The target, a winged helix DNA-binding domain-containing protein, had the sequence: MSGPLGDLDPVLTPPKRLAALAVLSNATTTDFTFLRDHLAVSDSDLSKQMAVLIDAEYVTATKSRGRGGSTTYKITRAGRNAFENHKRALERLIAG

The starting binder was an antibody Fv: VH: QVQLQESGPGLVKPSETLSLTCTVSGFSPSTGNVHWVRQAPGKGLEWLGVIKIGGIKEYNTPFTSRLTISVDTSKNQFSLKLSSVTAADTAVYYCARMDSLSFVHWGQGTLVTVSS VL: EIVLTQSPDFQSVTPKEKVTITCRASQSVDDYLHWYQQKPDQSPKLLIKHATTLQSGIPSRFSGSGSGTDFTLTINSLEAEDAATYYCQQSGDKPFTFGQGTKLEIK

Co-folded model of the target and the binder:
């Protein structure tokens, strides 16, 4: 796939995943509650979006205490690189 | 409940292709994130490669010319092919699924012996 | 490629004693260092993830510490069932690599 659309990362094309990774790129870590409230999404929707980022190896998740404990997300080196690459691809697309 | 199970022939002749399958359940095969790891008898563990979401494949450097990892989502199966095998490829082969960059789920392993 | 060097290669230990196993990385892996236990004829079993986090279902006598390049697995009050080979593994950069292993036996 070539052309400006082919440079976009399909994991990061949906706005919610892009926004989640943008938060993590600035903060390195964040918790579930902050991210849910920041993105204005439901618990189940956030869980689904973050699962895709985890499967892509862009984000890791840890729980502080089994059931009922907080979940902390952390961006990986691969996630940081993917975010920067996707940003550049978007900039090229917008610049026309 | 995530489960993985390796299968394939236990004996492969030198110079031939080693071919294994990993049958999975408890997650969608299209999400990928299935790795292959091997362990020569009495030795340590060696990461071979991964197939990730979107079909993205990454291989350990010594294997880039010989290794193919794939998925058949309709069969819930991941496959490994290693060409031109030698006795050095004798090992127990594992498929494993990563969660947050740690190997949480492992298959039982299958021994492959490369011998004439 | 990041090389992980474990120490010791082998240790014979009396039950109830504290065991310390180290893993040294050739480059920083941040906290992407994990510990596995492997008994004969079994698959590896995750013990500690991200250097310090105990995996669900693992006894609390296991703990991990460290970050960057120097990591430690500790077994407080060793049990007979802990006789196994222990591996560290990094996922900070590809290719993912394992330490050479530390075999623990019970005296």
């Amino acid at each position: 796939m070539s052309g400006p659309l082919g440079d976009l990362d399909p994991v990061l094309t949906p706005p919610k995943r892009l926004a989640a990774l943008a938060v993590l790129s600035n903060a390195t870590t964040t918790d579930f509650t902050f991210l849910r409230d920041h993105l204005a999404v439901s618990d189940s929707d956030l869980s689904k979006q973050m699962a895709v980022l985890i499967d892509a190896e862009y984000v890791t998740a840890t729980k502080s205490r089994g059931r009922g404990g907080s979940t902390t997300y952390k961006i990986t080196r691969a996630g940081r690189n993917a975010f920067e690459n996707h940003k550049r691809a978007l900039e090229r697309l917008i610049a026309g | 409940q995530v489960q993985l199970q390796e299968s394939g022939p236990g004996l492969v002749k030198p110079s031939e292709t080693l071919s294994l399958t990993c049958t999975v359940s408890g997650f969608s095969p299209s999400t990928g994130n299935v790795h292959w790891v091997r362990q020569a008898p009495g030795k340590g563990l060696e990461w071979l490669g991964v197939i990730k979401i979107g079909g993205i494949k990454e291989y350990n450097t010594p294997f880039t010319s010989r290794l193919t990892i794939s998925v058949d989502t309709s069969k819930n199966q991941f496959s490994l092919k290693l060409s031109s095998v030698t006795a050095a490829d004798t090992a127990v082969y594992y498929c494993a699924r990563m969660d947050s960059l740690s190997f949480v789920h492992w298959g039982q392993g299958t021994l492959v012996t490369v011998s004439s | 490629e990041i090389v992980l060097t474990q120490s010791p290669d082998f240790q014979s230990v009396t039950p109830k004693e504290k065991v310390t196993i180290t893993c040294r990385a050739s480059q920083s892996v941040d906290d992407y260092l994990h510990w596995y236990q492997q008994k004969p004829d079994q698959s590896p079993k995750l013990l500690i993830k991200h250097a310090t986090t105990l995996q669900s279902g693992i006894p609390s006598r296991f703990s991990g510490s460290g970050s960057g390049t120097d990591f430690t697995l500790t077994i407080n009050s060793l049990e007979a069932e802990d006789a196994a080979t222990y591996y560290c593994q990094q996922s900070g950069d590809k290719p993912f690599t394992f330490g050479q292993g530390t075999k623990l036996e019970i005296k």

The site ran from helical Asp55 and Ala56, through the loop residue Glu57, across strands bearing Thr60, Ala61 and Lys74, to Thr76 and Arg77. The heavy chain mainly faced its acidic end, and the light chain its basic end. Binder residues carry the prefix H: or L: and are numbered sequentially along each chain; target residues have no prefix. All structures and outcomes were computed, and none was confirmed by experiment. Each mutant was built on, and compared with, the best design so far, termed the baseline.

## H:S100N

The binder was modified through H:S100N, and its predicted affinity rose sharply. In CDR-H3, asparagine lay against Thr60 and hydrogen-bonded to the Ala61 backbone just as serine had, so its own contacts did not explain the gain. Changes elsewhere may have contributed: H:Asn33 and H:Lys52 gained hydrogen bonds to the backbones of Asp55 and Ala56, respectively, and L:Tyr32 met Thr60, although L:Ser28 and L:Asp30 released Arg77. The mutant became the baseline.

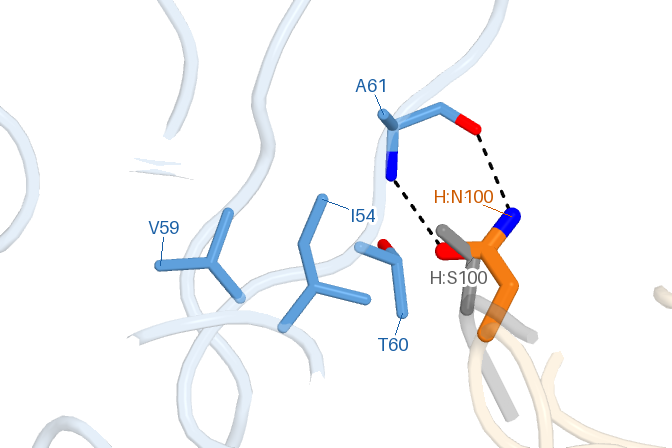
H:S100N is shown with the old side chain gray, the new one orange, and target residues Ile54, Val59, Thr60 and Ala61 blue. Throughout, dashed lines are the polar contacts of just the one model drawn; a bond that most other predictions lack is treated as absent in the text.

## H:N100Y

H:N100Y was likely, relative to the baseline, to be highly detrimental to binding. The complex could not be modelled with confidence, leaving the new contacts unknown. An aromatic ring may have been too bulky for the place beside Thr60 and Ala61, and asparagine was retained.

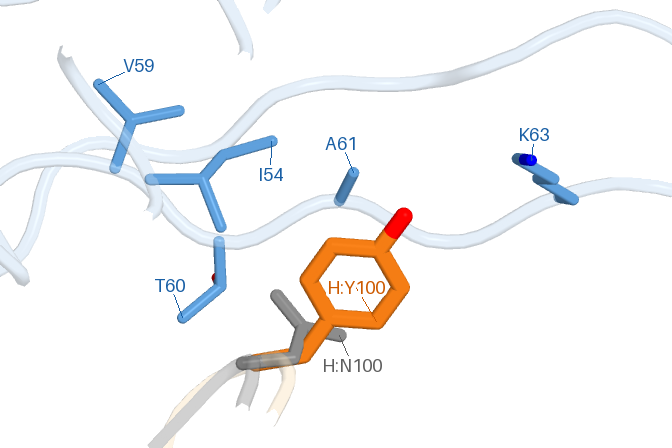
H:N100Y is shown with Ile54, Thr60, Ala61 and Lys63.

## H:N100L + L:Y32E

When H:N100L + L:Y32E was computed against the baseline, the outcome was strongly negative for binding. Leucine removed a polar group near Ala61, while glutamate replaced a CDR-L1 ring that had rested on Thr60 and Lys74. No reliable binding mode emerged, and the pair was discarded without either mutation being singled out.

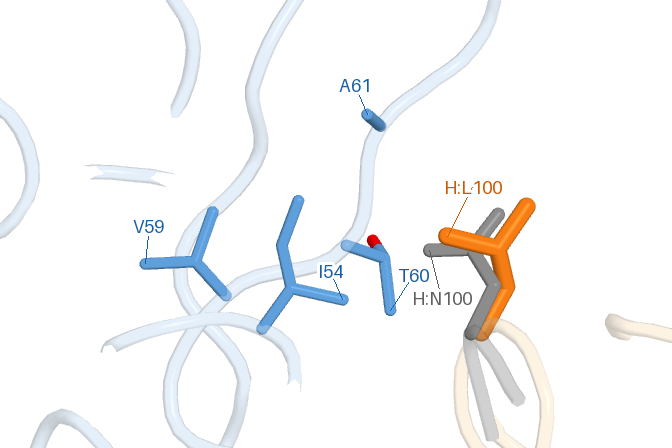
H:N100L is shown with Ile54, Val59, Thr60 and Ala61.

## H:K52Y

With H:K52Y, predicted affinity fell steeply. The CDR-H2 lysine had hydrogen-bonded to the Ala56 backbone and lain along Glu57, whereas the tyrosine mutant could not be placed reliably. A flexible, positive side chain probably suited this acidic patch better, and lysine was kept.

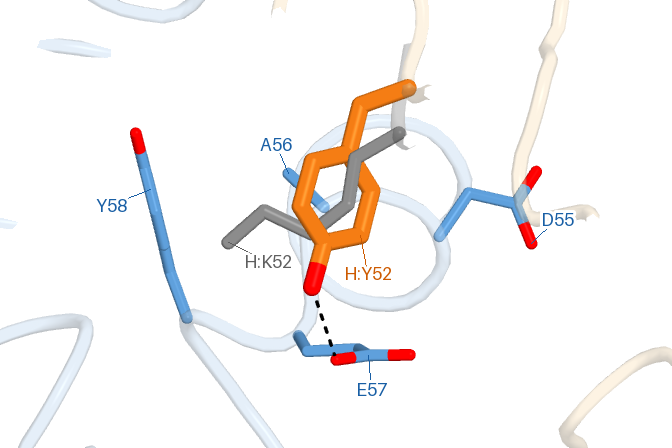
H:K52Y is shown with Asp55, Ala56, Glu57 and Tyr58.

## L:G92D

L:G92D was expected to benefit binding. Glycine in CDR-L3 had only grazed Arg77, but aspartate formed a salt bridge with it, plausibly the source of the gain. Meanwhile, L:Asp93 lost its own bridge to Arg77, L:Tyr32 left Thr60, and H:Glu58 no longer sat near the like charge of Glu57. The mutation was carried forward.

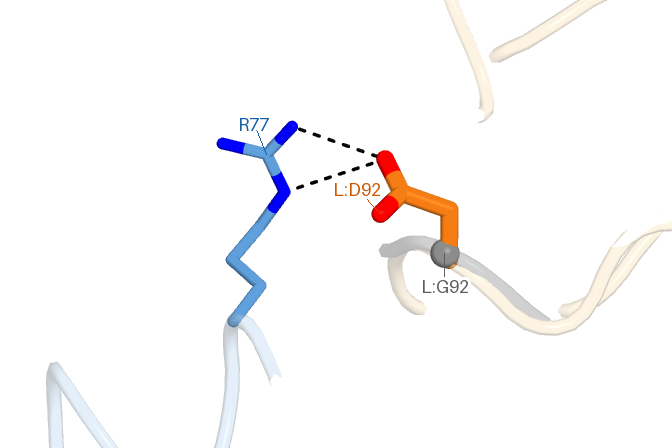
L:G92D is shown with Arg77.

## H:I56K

For H:I56K, the computed outcome was essentially flat. The CDR-H2 isoleucine had brushed Asp9 and Tyr58, and lysine brushed only Tyr58, apparently finding no partner for its charge. Although L:Tyr32 gained packing against Thr60, Lys74 and Thr76, the baseline stood.

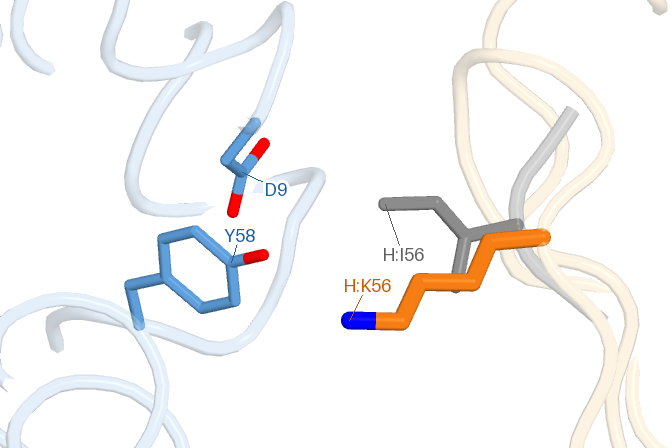
H:I56K is shown with Asp9 and Tyr58.

## H:K52D

The binder was altered through H:K52D, and its modelled affinity dropped sharply. The antibody adopted a different pose, exchanging the lysine's contacts with Ala56 and Glu57 for hydrogen bonds from aspartate to the backbone and side chain of Thr28. Repulsion by Glu57 may have disfavored the original arrangement. The mutant was set aside.

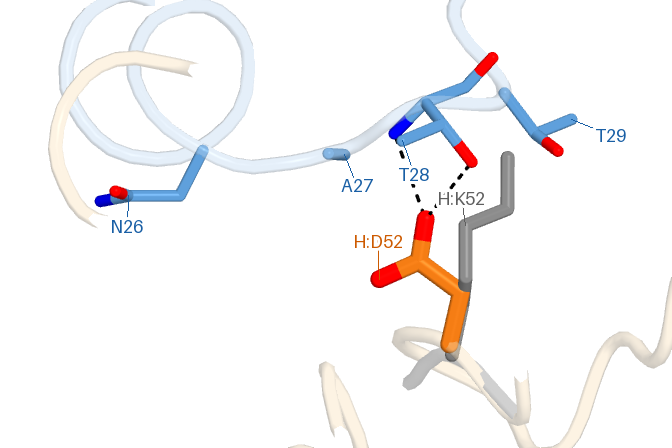
H:K52D is shown with Asn26, Ala27, Thr28 and Thr29, the old binder superposed on the new pose.

## H:T31I

H:T31I was likely to be neutral for binding. Threonine in CDR-H1 had scarcely reached Asp55, whereas isoleucine packed against it, and L:Tyr32 gained contact with Thr60. A hydrocarbon side chain presumably offered little to a carboxylate, and the mutation was not kept.

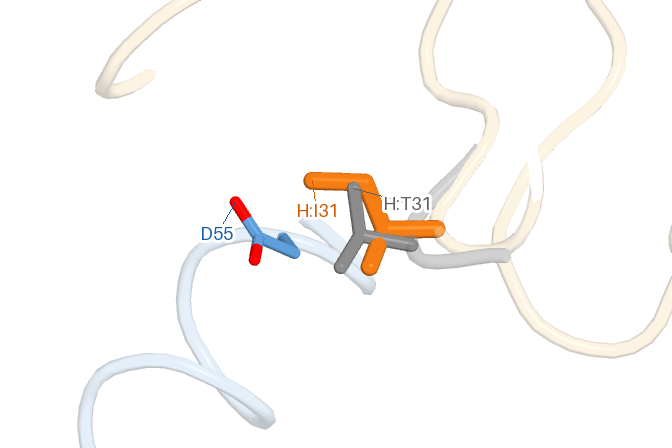
H:T31I is shown with Asp55.

## H:G32K

Computed against the baseline, H:G32K was positive for binding. Glycine in CDR-H1 had made no lasting contact, while lysine lay against Asp55 and formed a salt bridge that probably drove the improvement. Nearby, H:Asn33 traded its hydrogen bond to the Asp55 backbone for bonds to the Ala56 backbone and Glu57, H:Ile53 reached Val11, and H:Lys52 withdrew from Ala56 and Glu57. This mutant became the baseline.

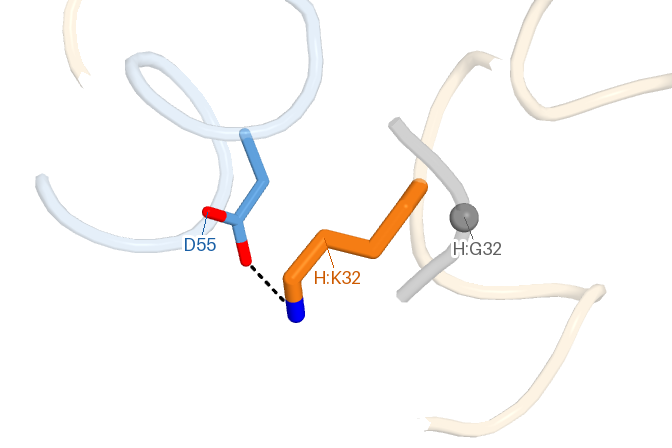
H:G32K is shown with Asp55.

## L:Y32Q + L:D92W

With L:Y32Q + L:D92W, predicted affinity held roughly steady. Tyrosine had covered Thr60, Lys74 and Thr76, but glutamine only skimmed Thr60. Tryptophan replaced the salt bridge to Arg77 with packing, and H:Asn100 settled against Ile54 and Ala61. Gains may have offset losses, and neither mutation was adopted.

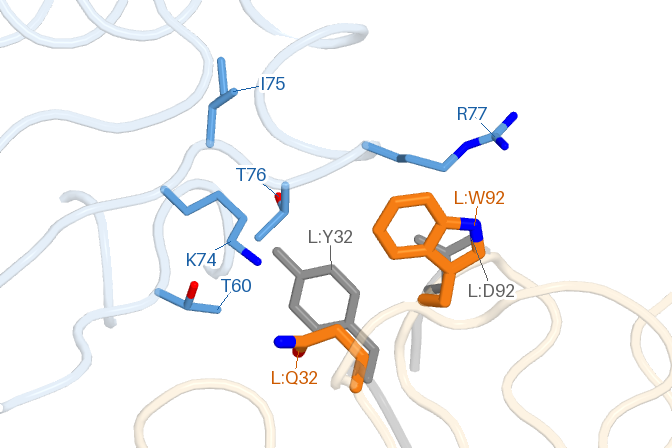
L:Y32Q + L:D92W is shown with Thr60, Lys74, Thr76 and Arg77.

## H:I53S

H:I53S was expected to be detrimental to binding. Isoleucine in CDR-H2 had nestled against Val11, Asp55 and Ala56, whereas serine kept only a marginal contact with Val11. The loss of nonpolar bulk was the likely cause, and isoleucine stayed.

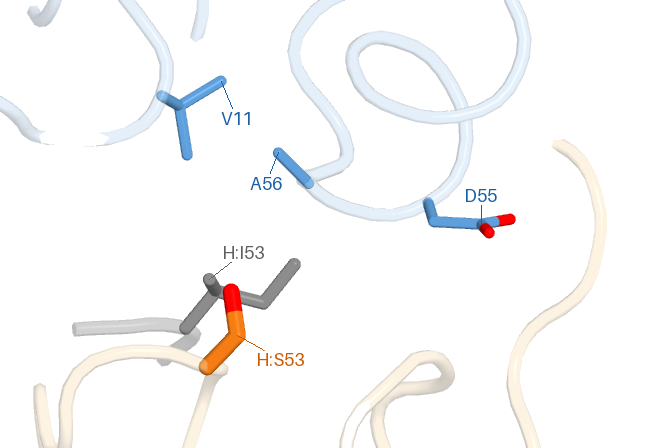
H:I53S is shown with Val11, Asp55 and Ala56.

## H:H35Y + L:Y32M

For H:H35Y + L:Y32M, the computed outcome was strongly negative. In CDR-H1, tyrosine preserved the histidine's hydrogen bond to Glu57 and added packing, while the light-chain methionine held Thr60 but lost Lys74 and Thr76. L:Lys94 gained a salt bridge to Glu57, yet H:Asn33 lost its bond to Ala56, H:Met98 its packing against Glu57, and L:Asp93 a bridge to Arg77 that had re-formed in the baseline. The pair was rejected.

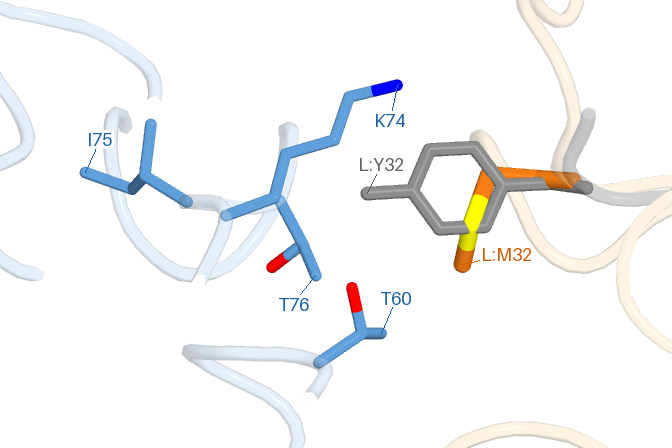
L:Y32M is shown with Thr60, Lys74, Ile75 and Thr76.

## H:N33T + H:K52S

The binder was modified through H:N33T + H:K52S, and its predicted affinity fell greatly, with no dependable pose. H:Asn33 had hydrogen-bonded to the Ala56 backbone and Glu57, whereas H:Lys52 by then only grazed Tyr58. This hinted that the asparagine mattered, but earlier replacements of the lysine had also fared badly, so either mutation could have been responsible. Neither was kept.

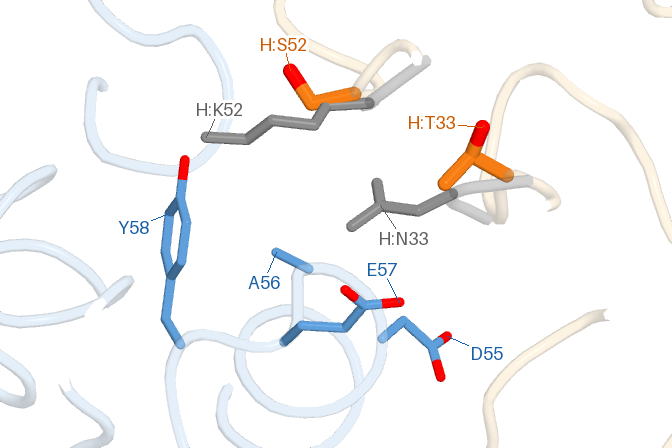
H:N33T + H:K52S is shown with Asp55, Ala56, Glu57 and Tyr58, the mutant superposed on the earlier pose.

## H:H35Y

H:H35Y alone was likely to impair binding. Tyrosine again bonded to and pressed against Glu57, but the contacts of H:Asn33 with Ala56, H:Ile53 with Val11 and L:Asp93 with Arg77 disappeared. The larger ring may have displaced the surrounding interface, and histidine was retained. The milder decline suggested that L:Y32M had added to the cost in the double mutant.

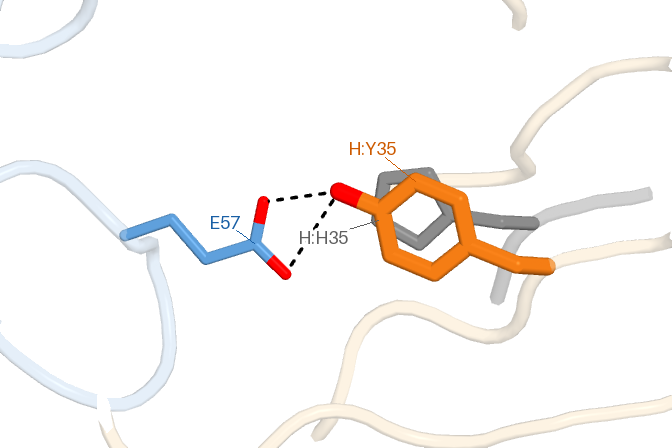
H:H35Y is shown with Glu57.

## L:H50T

Computed against the baseline, L:H50T was negative for binding. Histidine in CDR-L2 had leaned on Thr60, whereas threonine made no persistent contact, and L:Tyr32 lost its packing against Thr76. The histidine, which was kept, may have both supplied reach and helped to position that tyrosine.

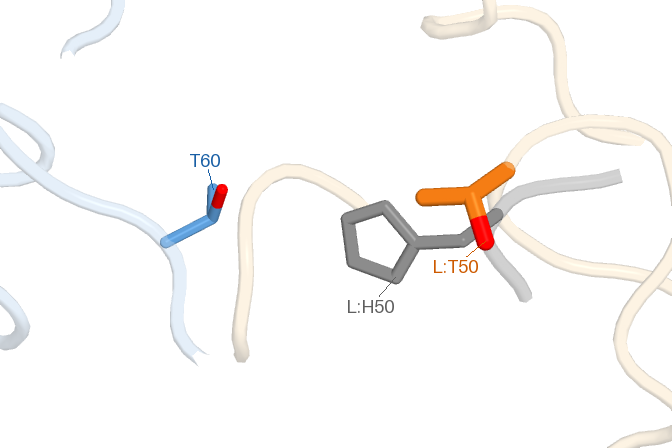
L:H50T is shown with Thr60.

## H:I56K + H:K57T

With H:I56K + H:K57T, predicted affinity rose. Neither CDR-H2 position had engaged the target steadily in the baseline; now H:Lys56 hydrogen-bonded to the Gly6 backbone, while H:Thr57 remained unengaged. Because H:I56K alone had been neutral on an earlier baseline, the gain may have depended on its neighbor or on the intervening H:G32K. Both mutations were carried forward.

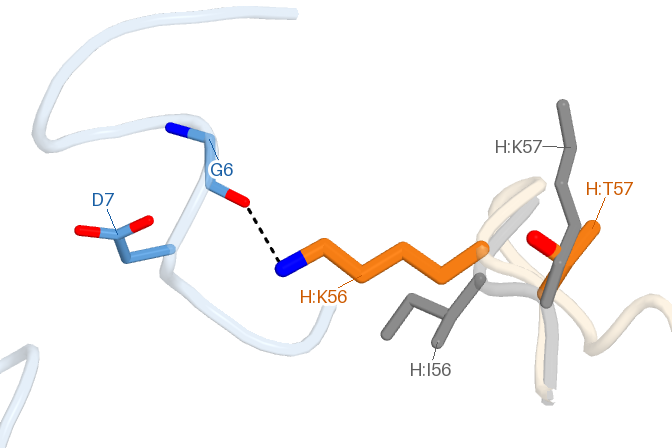
H:I56K + H:K57T is shown with Gly6 and Asp7.

## H:L101M

H:L101M was expected to be neutral for binding. In CDR-H3, methionine rested on Glu57, Thr60 and Thr76 as leucine had, suggesting that either medium-sized nonpolar side chain could fill the space. Leucine remained.

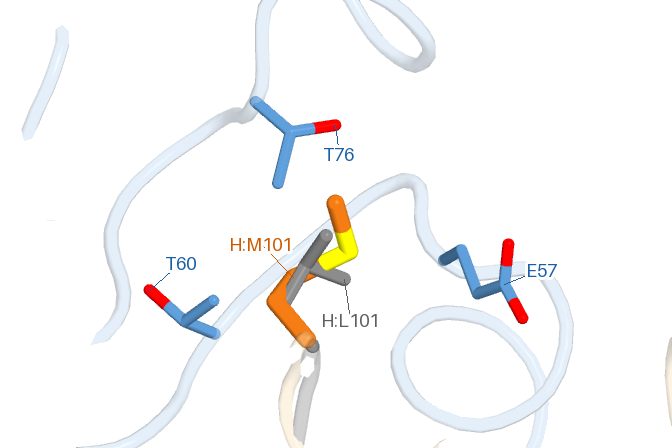
H:L101M is shown with Glu57, Thr60 and Thr76.

## The preferred design and its interface

The best design, predicted to bind far better than the start, carried H:G32K + H:I56K + H:K57T + H:S100N + L:G92D: VH: QVQLQESGPGLVKPSETLSLTCTVSGFSPSTKNVHWVRQAPGKGLEWLGVIKIGGKTEYNTPFTSRLTISVDTSKNQFSLKLSSVTAADTAVYYCARMDNLSFVHWGQGTLVTVSS VL: EIVLTQSPDFQSVTPKEKVTITCRASQSVDDYLHWYQQKPDQSPKLLIKHATTLQSGIPSRFSGSGSGTDFTLTINSLEAEDAATYYCQQSDDKPFTFGQGTKLEIK

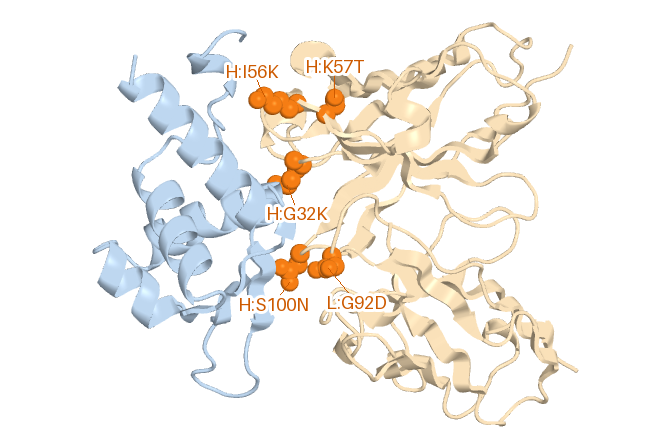
The final complex is shown with the target pale blue, the binder pale orange, and side chains differing from the start as orange spheres.

The predictions favored complementary charge at both ends of the site: H:Lys32 against Asp55, L:Asp30 and L:Asp31 against Lys74, and L:Asp92 and L:Asp93 against Arg77. Between them, they favored compact hydrogen-bonding side chains, with H:Asn33 and H:His35 at Glu57 and H:Asn100 at the Ala61 backbone. Packing came from nonpolar H:Ile53, H:Met98 and H:Leu101, where methionine served equally, and from the rings of L:Tyr32 and L:His50. At the edge, H:Lys56 reached Gly6 when introduced together with H:Thr57.

The same predictions argued against tyrosine in place of H:His35 or H:Asn100, smaller residues in place of H:Ile53 or L:His50, and tyrosine or aspartate in place of H:Lys52. Replacing L:Tyr32, tested only alongside other mutations, never yielded an improvement. Overall, the modelled target preferred matched charges and well-placed hydrogen bonds to added bulk.